User: The target is a polymerase nucleotidyl transferase domain-containing protein from Synechocystis.

Target sequence: MATSNLFSQFTLADTLTKLRADLEKRYGDRLAKVILFGSQARGEAESTSDVDILVVLKGKVDPVAEINANSNWLSDFCLETEQLVNCLYLSDTDFAHEDTALLKNIRREGILL

Starting nanobody, numbered sequentially: QVQLVETGGGLVQPGGSLRLSCAASGFNFSIRRMGWARQVPGKGLEWVSYIYFDGSAKYQDSVKGRFTISRDNAKSTVYLQMNSLKPEDTAVYYCATSSRVDDGPDFMDSWGQGTQVTVSS

Predicted structure:
């Protein structure tokens, strides 16, 4: 388990800045939105809380395939930052139209980065 | 409870400068988009500028090159440096943030009380 350090306590924004920069390199113009959700977005996070991210992409997206394609990069990212980051992937069309409990919560409580 | 408090408004001559400050509390400032809008007398509210959590910024064309938005996450404060002020910049300036996942200037949903900027000779 990664322990909190001074940067983690003061620099959730620094971790998210690196994350967004890395996602911009990976996806370029295809990257539509990066949304923080879960306990971090609600302001209820503890120092060991996961950082939950929804990555919204233009065009067709297979969410499971996208998780798998990013798993090595994300694992390295988590090791480098000592943060537990979880990413889900979805098309902008599905984000706009799907009505799952999770997506309703993200649209209500998420923070667009 | 979100609180946004603007300061720095006042009377200034054309060509002058002002720096607006907005102190924020009640939310995680360091990861939220912040912005400035203004209400010109006799007109509706119009966007001036907004800034993402990482410091990247967008500007309305009429202020681009004259105004600079910035943020200090350690102080939970957003700034608007206004240079080369013109009479048409006269307005009440409001600090804003968004709790929405929709991008763009129209989706700010929390506002300060505003600060008056008057540009007049």
């Amino acid at each position: 388990m990664a322990t909190s350090n001074l940067f983690s306590q003061f620099t959730l924004a620094d971790t998210l800045t690196k994350l967004r920069a890395d996602l911009e390199k990976r996806y370029g113009d295809r990257l539509a939105k990066v949304i923080l959700f879960g306990s971090q977005a609600r302001g209820e996070a503890e120092s060991t809380s996961d950082v939950d991210i929804l990555v919204v992409l233009k065009g067709k997206v297979d969410p499971v395939a996208e998780i798998n394609a990013n798993s090595n990069w994300l694992s390295d990212f988590c090791l480098e930052t000592e943060q537990l980051v979880n990413c889900l992937y979805l098309s902008d069309t599905d984000f706009a139209h799907e009505d799952t409990a999770l997506l309703k919560n993200i649209r209500r409580e998420g923070i667009l980065l | 409870q979100v609180q946004l408090v603007e300061t720095g408004g006042g009377l200034v001559q054309p060509g002058g400068s002002l720096r607006l400050s907005c102190a924020a509390s009640g939310f995680n400032f360091s990861i939220r988009r912040m912005g400035w809008a203004r209400q010109v007398p006799g007109k509706g509210l119009e966007w001036v500028s907004y800034i993402y959590f990482d410091g990247s910024a967008k500007y309305q064309d009429s202020v681009k090159g004259r105004f600079t938005i910035s943020r200090d996450n350690a102080k939970s404060t957003v700034y608007l440096q206004m240079n080369s002020l013109k009479p048409e910049d006269t307005a009440v300036y409001y600090c804003a943030t968004s709790s929405r996942v929709d991008d763009g200037p129209d989706f700010m949903d929390s506002w300060g009380q505003g600060t008056q900027v008057t540009v007049s000779s």

Reply: The structures, and every gain, loss or neutral effect on binding, are computational estimates rather than measurements.

User: What does R32L do in the binder's CDR1?

Reply: It is predicted to weaken binding, so the starting sequence remains the working design. Arg32 only grazes the target's Ile111, whereas leucine rests against it. That closer hydrophobic contact doesn't explain the loss.

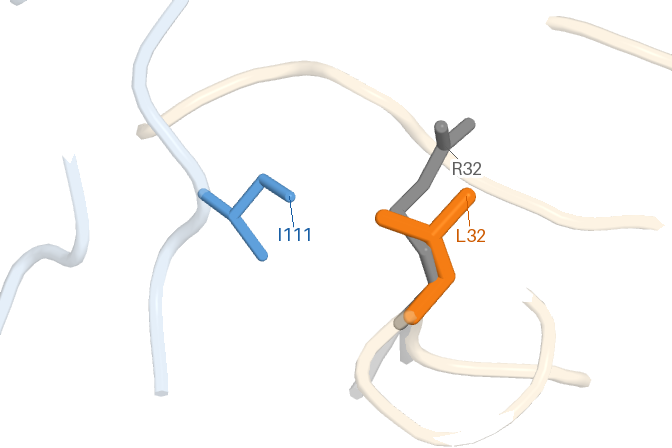
R32L beside the target's Ile111, with the old side chain gray, the new one orange and target residues blue. Only one of the repeated predictions is pictured each time, with dashes for its possible hydrogen bonds; the text goes by what most predictions agree on, which may be fewer bonds.

User: And R33S, next door?

Reply: Predicted binding is greatly reduced. Arg33 lies against the target's Leu112, and with serine the binder has no reliable placement. Arginine's long hydrocarbon stem probably supplies packing that serine cannot.

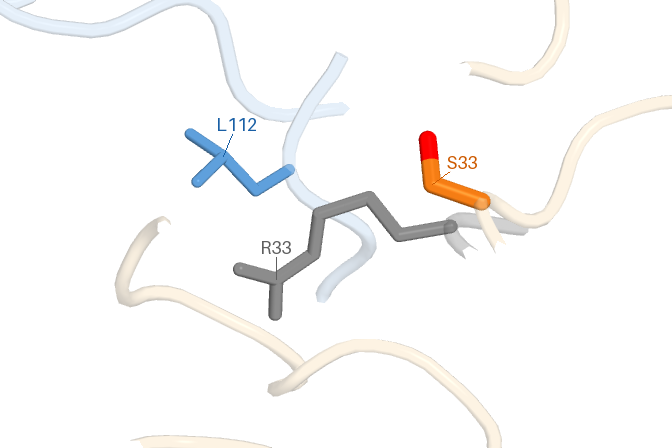
R33S with the target's Leu112.

User: What about F53L in CDR2 with V101I in CDR3?

Reply: The pair is expected to hurt. Leu53 keeps phenylalanine's contacts with the target's Leu16, Thr17 and Leu113 and adds Arg20, which the binder's Tyr52 and Asp54 now also engage. Ile101 meets the same target residues as valine, including Ile35 and Phe95. These contacts don't account for the decline, and neither edit can be blamed alone.

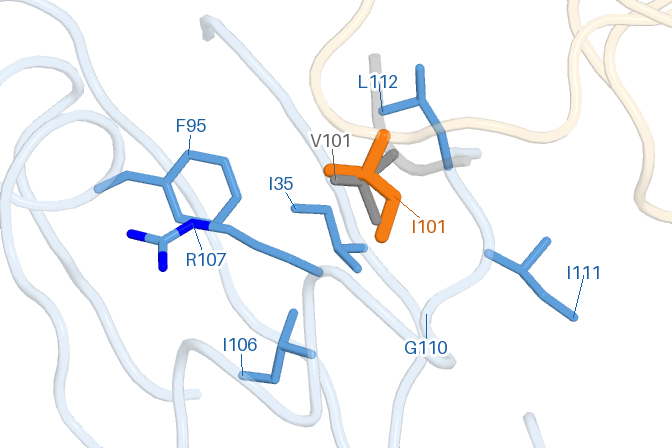
V101I among the target's Ile35, Phe95, Arg107 and Gly110.

User: How does F53I fare?

Reply: It is predicted to strengthen binding, and this mutant becomes the working design. Ile53 retains the target's Leu16, Thr17 and Leu113 and reaches Arg20. The binder's Tyr52 settles against Arg20 and Leu113, and Asp54 against Arg20, although Ile31 leaves the target's Leu12. A compact, branched side chain may let CDR2 sit closer to this helix.

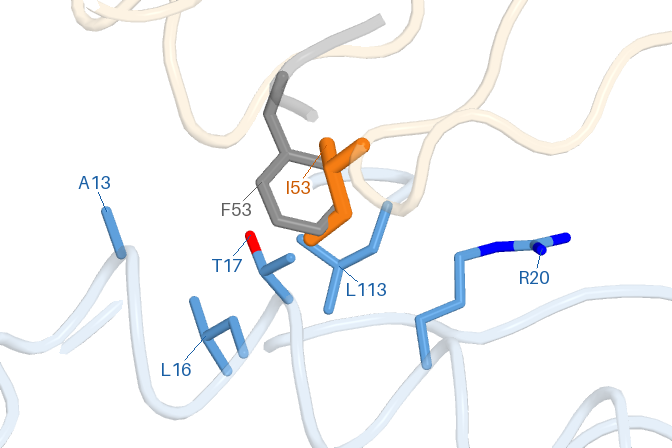
F53I with the target's Leu16, Thr17, Arg20 and Leu113.

User: Suppose its neighbors change, with Y52K and D54E?

Reply: Predicted binding is reduced. Lys52 loses tyrosine's contact with the target's Leu113 and puts a positive charge near the target's Arg20. Glu54 preserves aspartate's salt bridge to Arg20 but leaves Ala21, and the binder's Ser56 loses its hydrogen bond to Arg20. Repulsion is plausible, though the edits aren't separated.

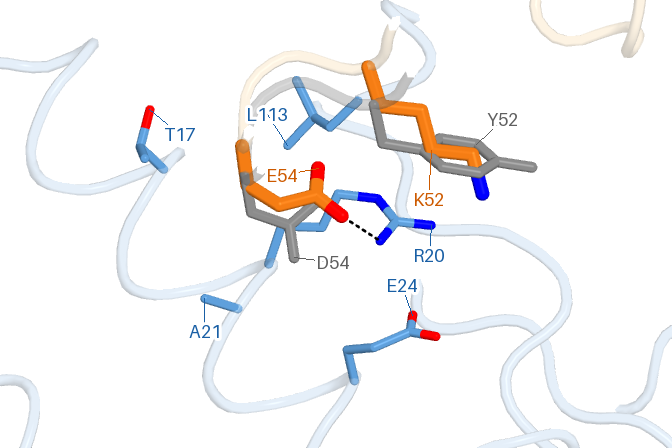
Y52K and D54E near the target's Arg20, Ala21, Glu24 and Leu113.

User: What happens with Y52R?

Reply: This edit is expected to hurt. Arg52 also gives up the target's Leu113 and brings like charge close to Arg20, while the binder's Ile53 and Asp54 stop packing against that arginine. A positive side chain seems poorly suited here.

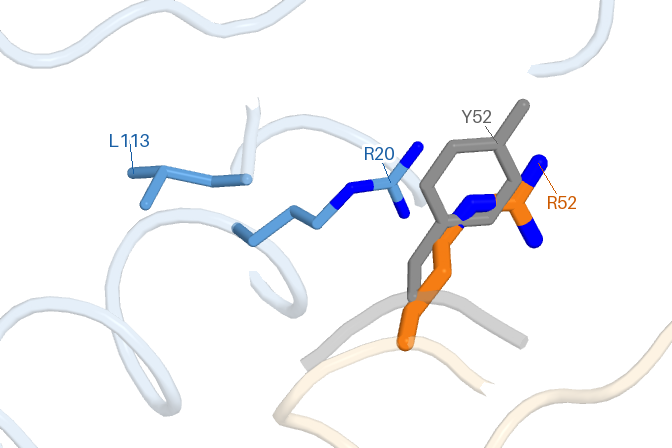
Y52R with the target's Arg20 and Leu113.

User: And Y52H?

Reply: Predicted binding is essentially unchanged, and the working design keeps tyrosine. Histidine maintains contact with the target's Arg20 and Leu113 and hydrogen-bonds to Arg20, so its polar ring appears an adequate substitute.

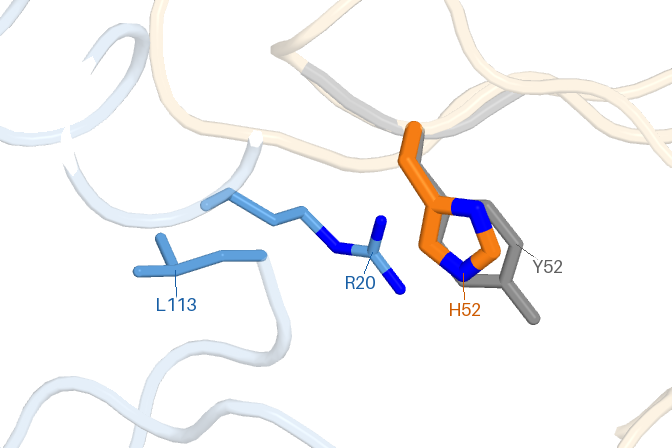
Y52H beside the target's Arg20 and Leu113.

User: What does I53S do?

Reply: It is predicted to weaken binding sharply. Isoleucine nestles among the target's Leu16, Thr17, Arg20 and Leu113, but the serine mutant finds no dependable binding position. Serine is probably too small and polar to cover those leucines.

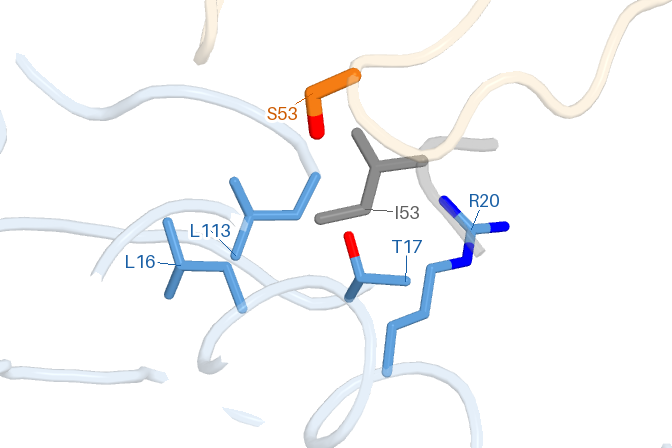
I53S with the target's Leu16, Thr17, Arg20 and Leu113.

User: How about S99T in CDR3?

Reply: Predicted binding is improved, so Thr99 joins the working design. Serine only brushes the target's Gly110, and threonine just skims Gly110 and Arg108. Elsewhere, the binder's Arg33 gains a backbone-to-backbone hydrogen bond with Leu112, Arg100 meets Arg108, and Val101 trades its hydrogen bond to the target's Lys33 for packing. The benefit may be indirect, with threonine's branch shaping the loop.

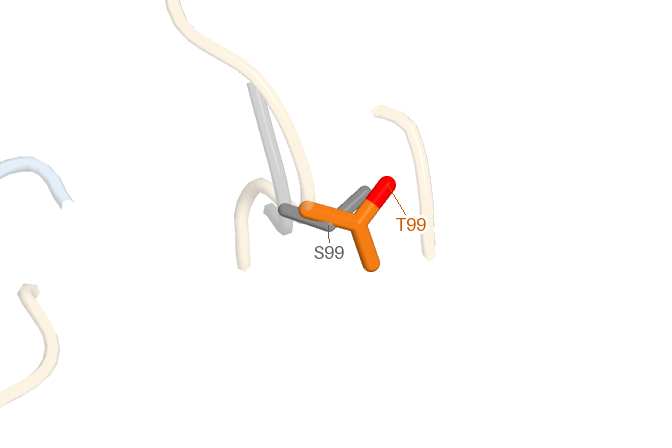
S99T, with no target residue close enough to draw.

User: Back in CDR2, what about D54S?

Reply: The edit is expected to hurt. Ser54 still touches the target's Arg20 and Ala21 and hydrogen-bonds to Glu24, but aspartate's salt bridge to Arg20 disappears, as does the hydrogen bond from the binder's Ser56. The charge pair is probably worth more than its replacement.

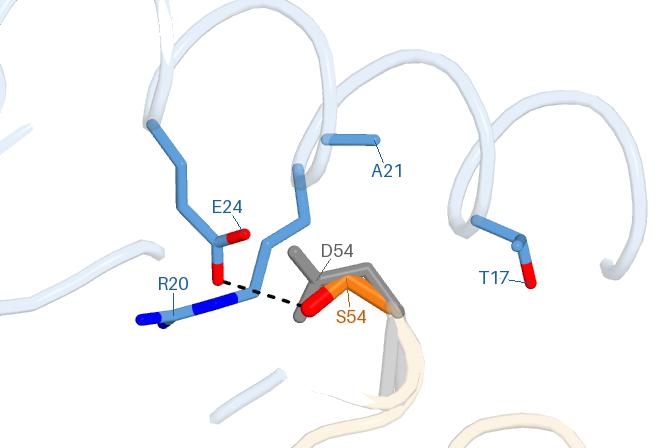
D54S near the target's Arg20, Ala21 and Glu24.

User: And reversing a charge with R100D?

Reply: That is predicted to weaken binding. Arg100 lies along the target's Arg108, whereas aspartate makes only glancing contact with Leu112. The binder's Ile31 also leaves Ile111, and Arg33 loses its backbone bond to Leu112. Reach may matter more here than complementary charge.

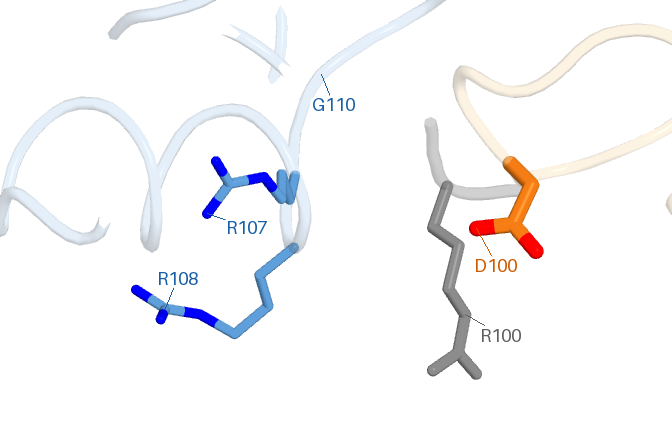
R100D with the target's Arg107, Arg108 and Gly110.

User: What does D103E do?

Reply: Predicted binding is reduced. Asp103 rests on the target's Ala96, and glutamate exchanges that for a backbone hydrogen bond with Lys33. The binder's Val101 gains contacts, but Tyr52 leaves the target's Leu113 and Arg100 leaves Arg108. The longer side chain may disturb how the binder sits.

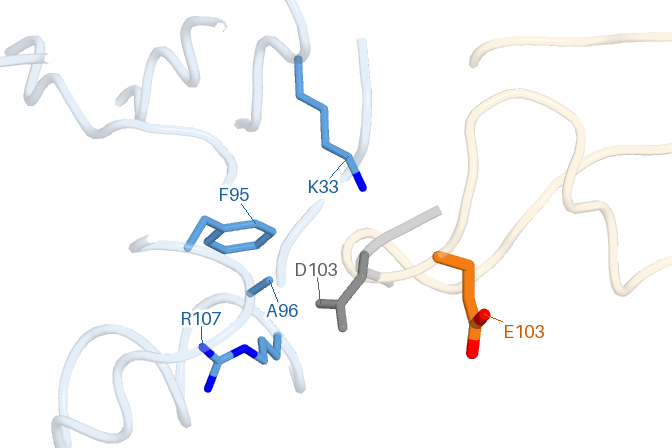
D103E among the target's Lys33, Phe95, Ala96 and Arg107.

User: What if Y52F removes the tyrosine's hydroxyl?

Reply: It is expected to hurt. Phe52 keeps the target's Arg20 but loses Leu113. The binder's Arg33 swaps its backbone bond with Leu112 for a hydrogen bond to Leu113 and ends up near the like-charged Arg20. Since histidine is tolerated, this position seems to prefer a ring with a polar group.

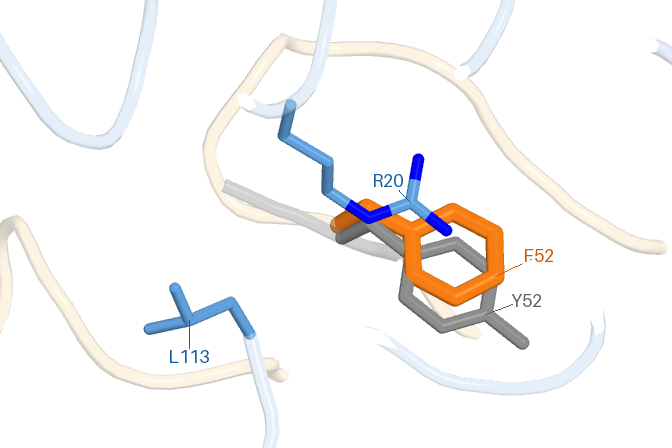
Y52F with the target's Arg20 and Leu113.

User: How do G104D and P105E fare together in CDR3?

Reply: They are predicted to strengthen binding, and both enter the working design. Gly104's backbone hydrogen bond with the target's Lys33 is lost, as is the packing of the binder's Val101 against that lysine. Both new residues only graze Lys33, as Pro105 did, so direct contacts don't explain the gain. Longer-range attraction or altered loop shape could contribute, and neither edit earns the credit alone.

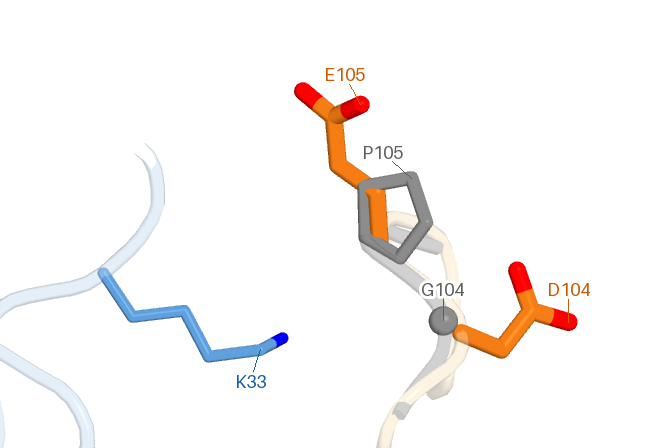
G104D and P105E near the target's Lys33.

User: What about I53F with T99S?

Reply: Predicted binding is greatly reduced. Ile53 sits against the target's helix and Leu113, with Thr99 just brushing Gly110, but reverting both leaves no credible pose. This fits their earlier gains, although the starting design does find a pose with Phe53 and Ser99, so the effect may depend on the acidic edits.

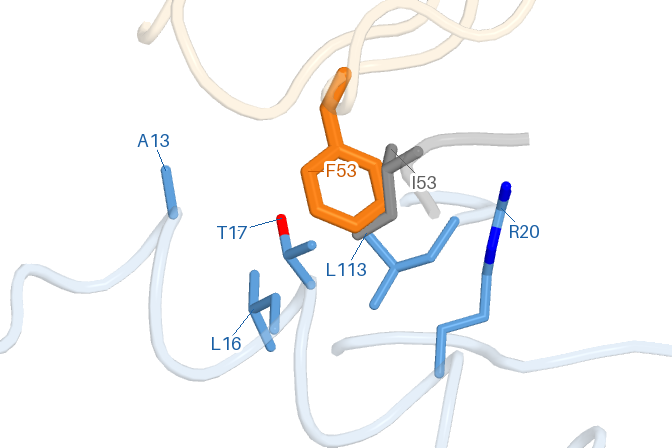
I53F with the target's Leu16, Thr17, Arg20 and Leu113.

User: And I53F with D54Q?

Reply: This pair is expected to hurt badly. In the working design both positions contact the target's Arg20, while the mutant cannot be placed with confidence. Glutamine cannot form aspartate's salt bridge and phenylalanine may fit less well, but their separate shares are unknown.

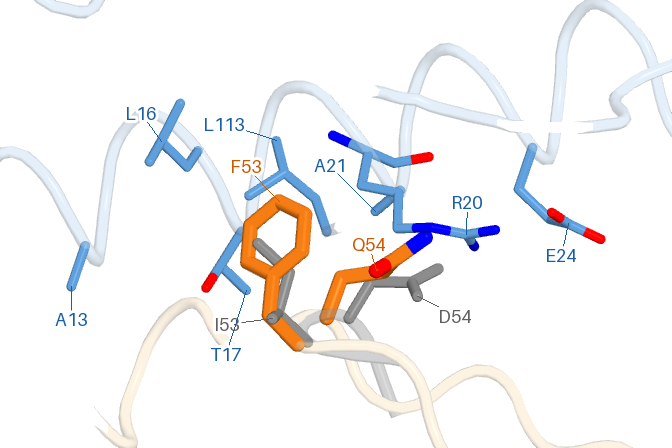
I53F and D54Q laid onto the earlier design's pose, near the target's Leu16, Thr17, Arg20, Glu24 and Leu113.

User: What do Y52Q and D103I do?

Reply: Together they are predicted to weaken binding substantially. Gln52 has no lasting target contact where tyrosine met Arg20 and Leu113, and Ile103 replaces aspartate's contact with the target's Ala96 by a backbone hydrogen bond with Lys33. The binder shifts, pulling its Arg33 off Leu112 and Ile53 off Thr17. Either edit could be responsible.

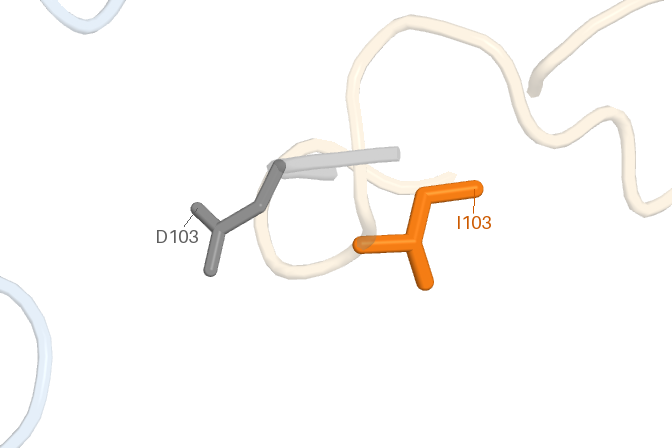
D103I, with the old binder laid onto the new pose and no target residue close enough to draw.

User: Which design comes out best?

Reply: The working design carrying F53I, S99T, G104D and P105E has a confidently modelled interface and far better predicted binding than the start.

Its sequence: QVQLVETGGGLVQPGGSLRLSCAASGFNFSIRRMGWARQVPGKGLEWVSYIYIDGSAKYQDSVKGRFTISRDNAKSTVYLQMNSLKPEDTAVYYCATSTRVDDDEDFMDSWGQGTQVTVSS

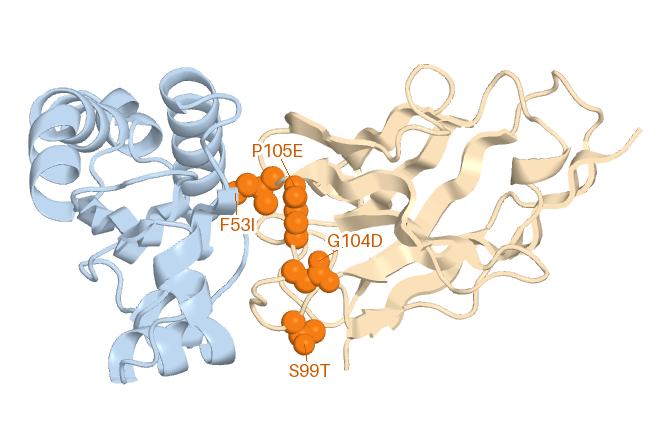
The final complex, target pale blue and binder pale orange, with side chains that differ from the start as orange spheres.

User: What does this target want from a binder?

Reply: The predictions favor covering the target's Leu16 and its Ile111 to Leu113 stretch while engaging Arg20. In CDR2, that means a polar aromatic ring at 52, isoleucine at 53 and aspartate at 54 for the salt bridge, with Ser56 hydrogen-bonding alongside. In CDR1, Ile31 and Arg32 meet the target's Ile111, and the long Arg33 lies against Leu112.

In CDR3, Val101 contacts the target's Ile35 and Phe95, and Asp103 meets Ala96. The predictions also favor Thr99, Arg100 and the acidic pair at 104 and 105, although these touch the target little. They argue against serine at binder positions 33, 53 and 54, positive charge or phenylalanine at 52, leucine at 32, aspartate at 100 and glutamate at 103.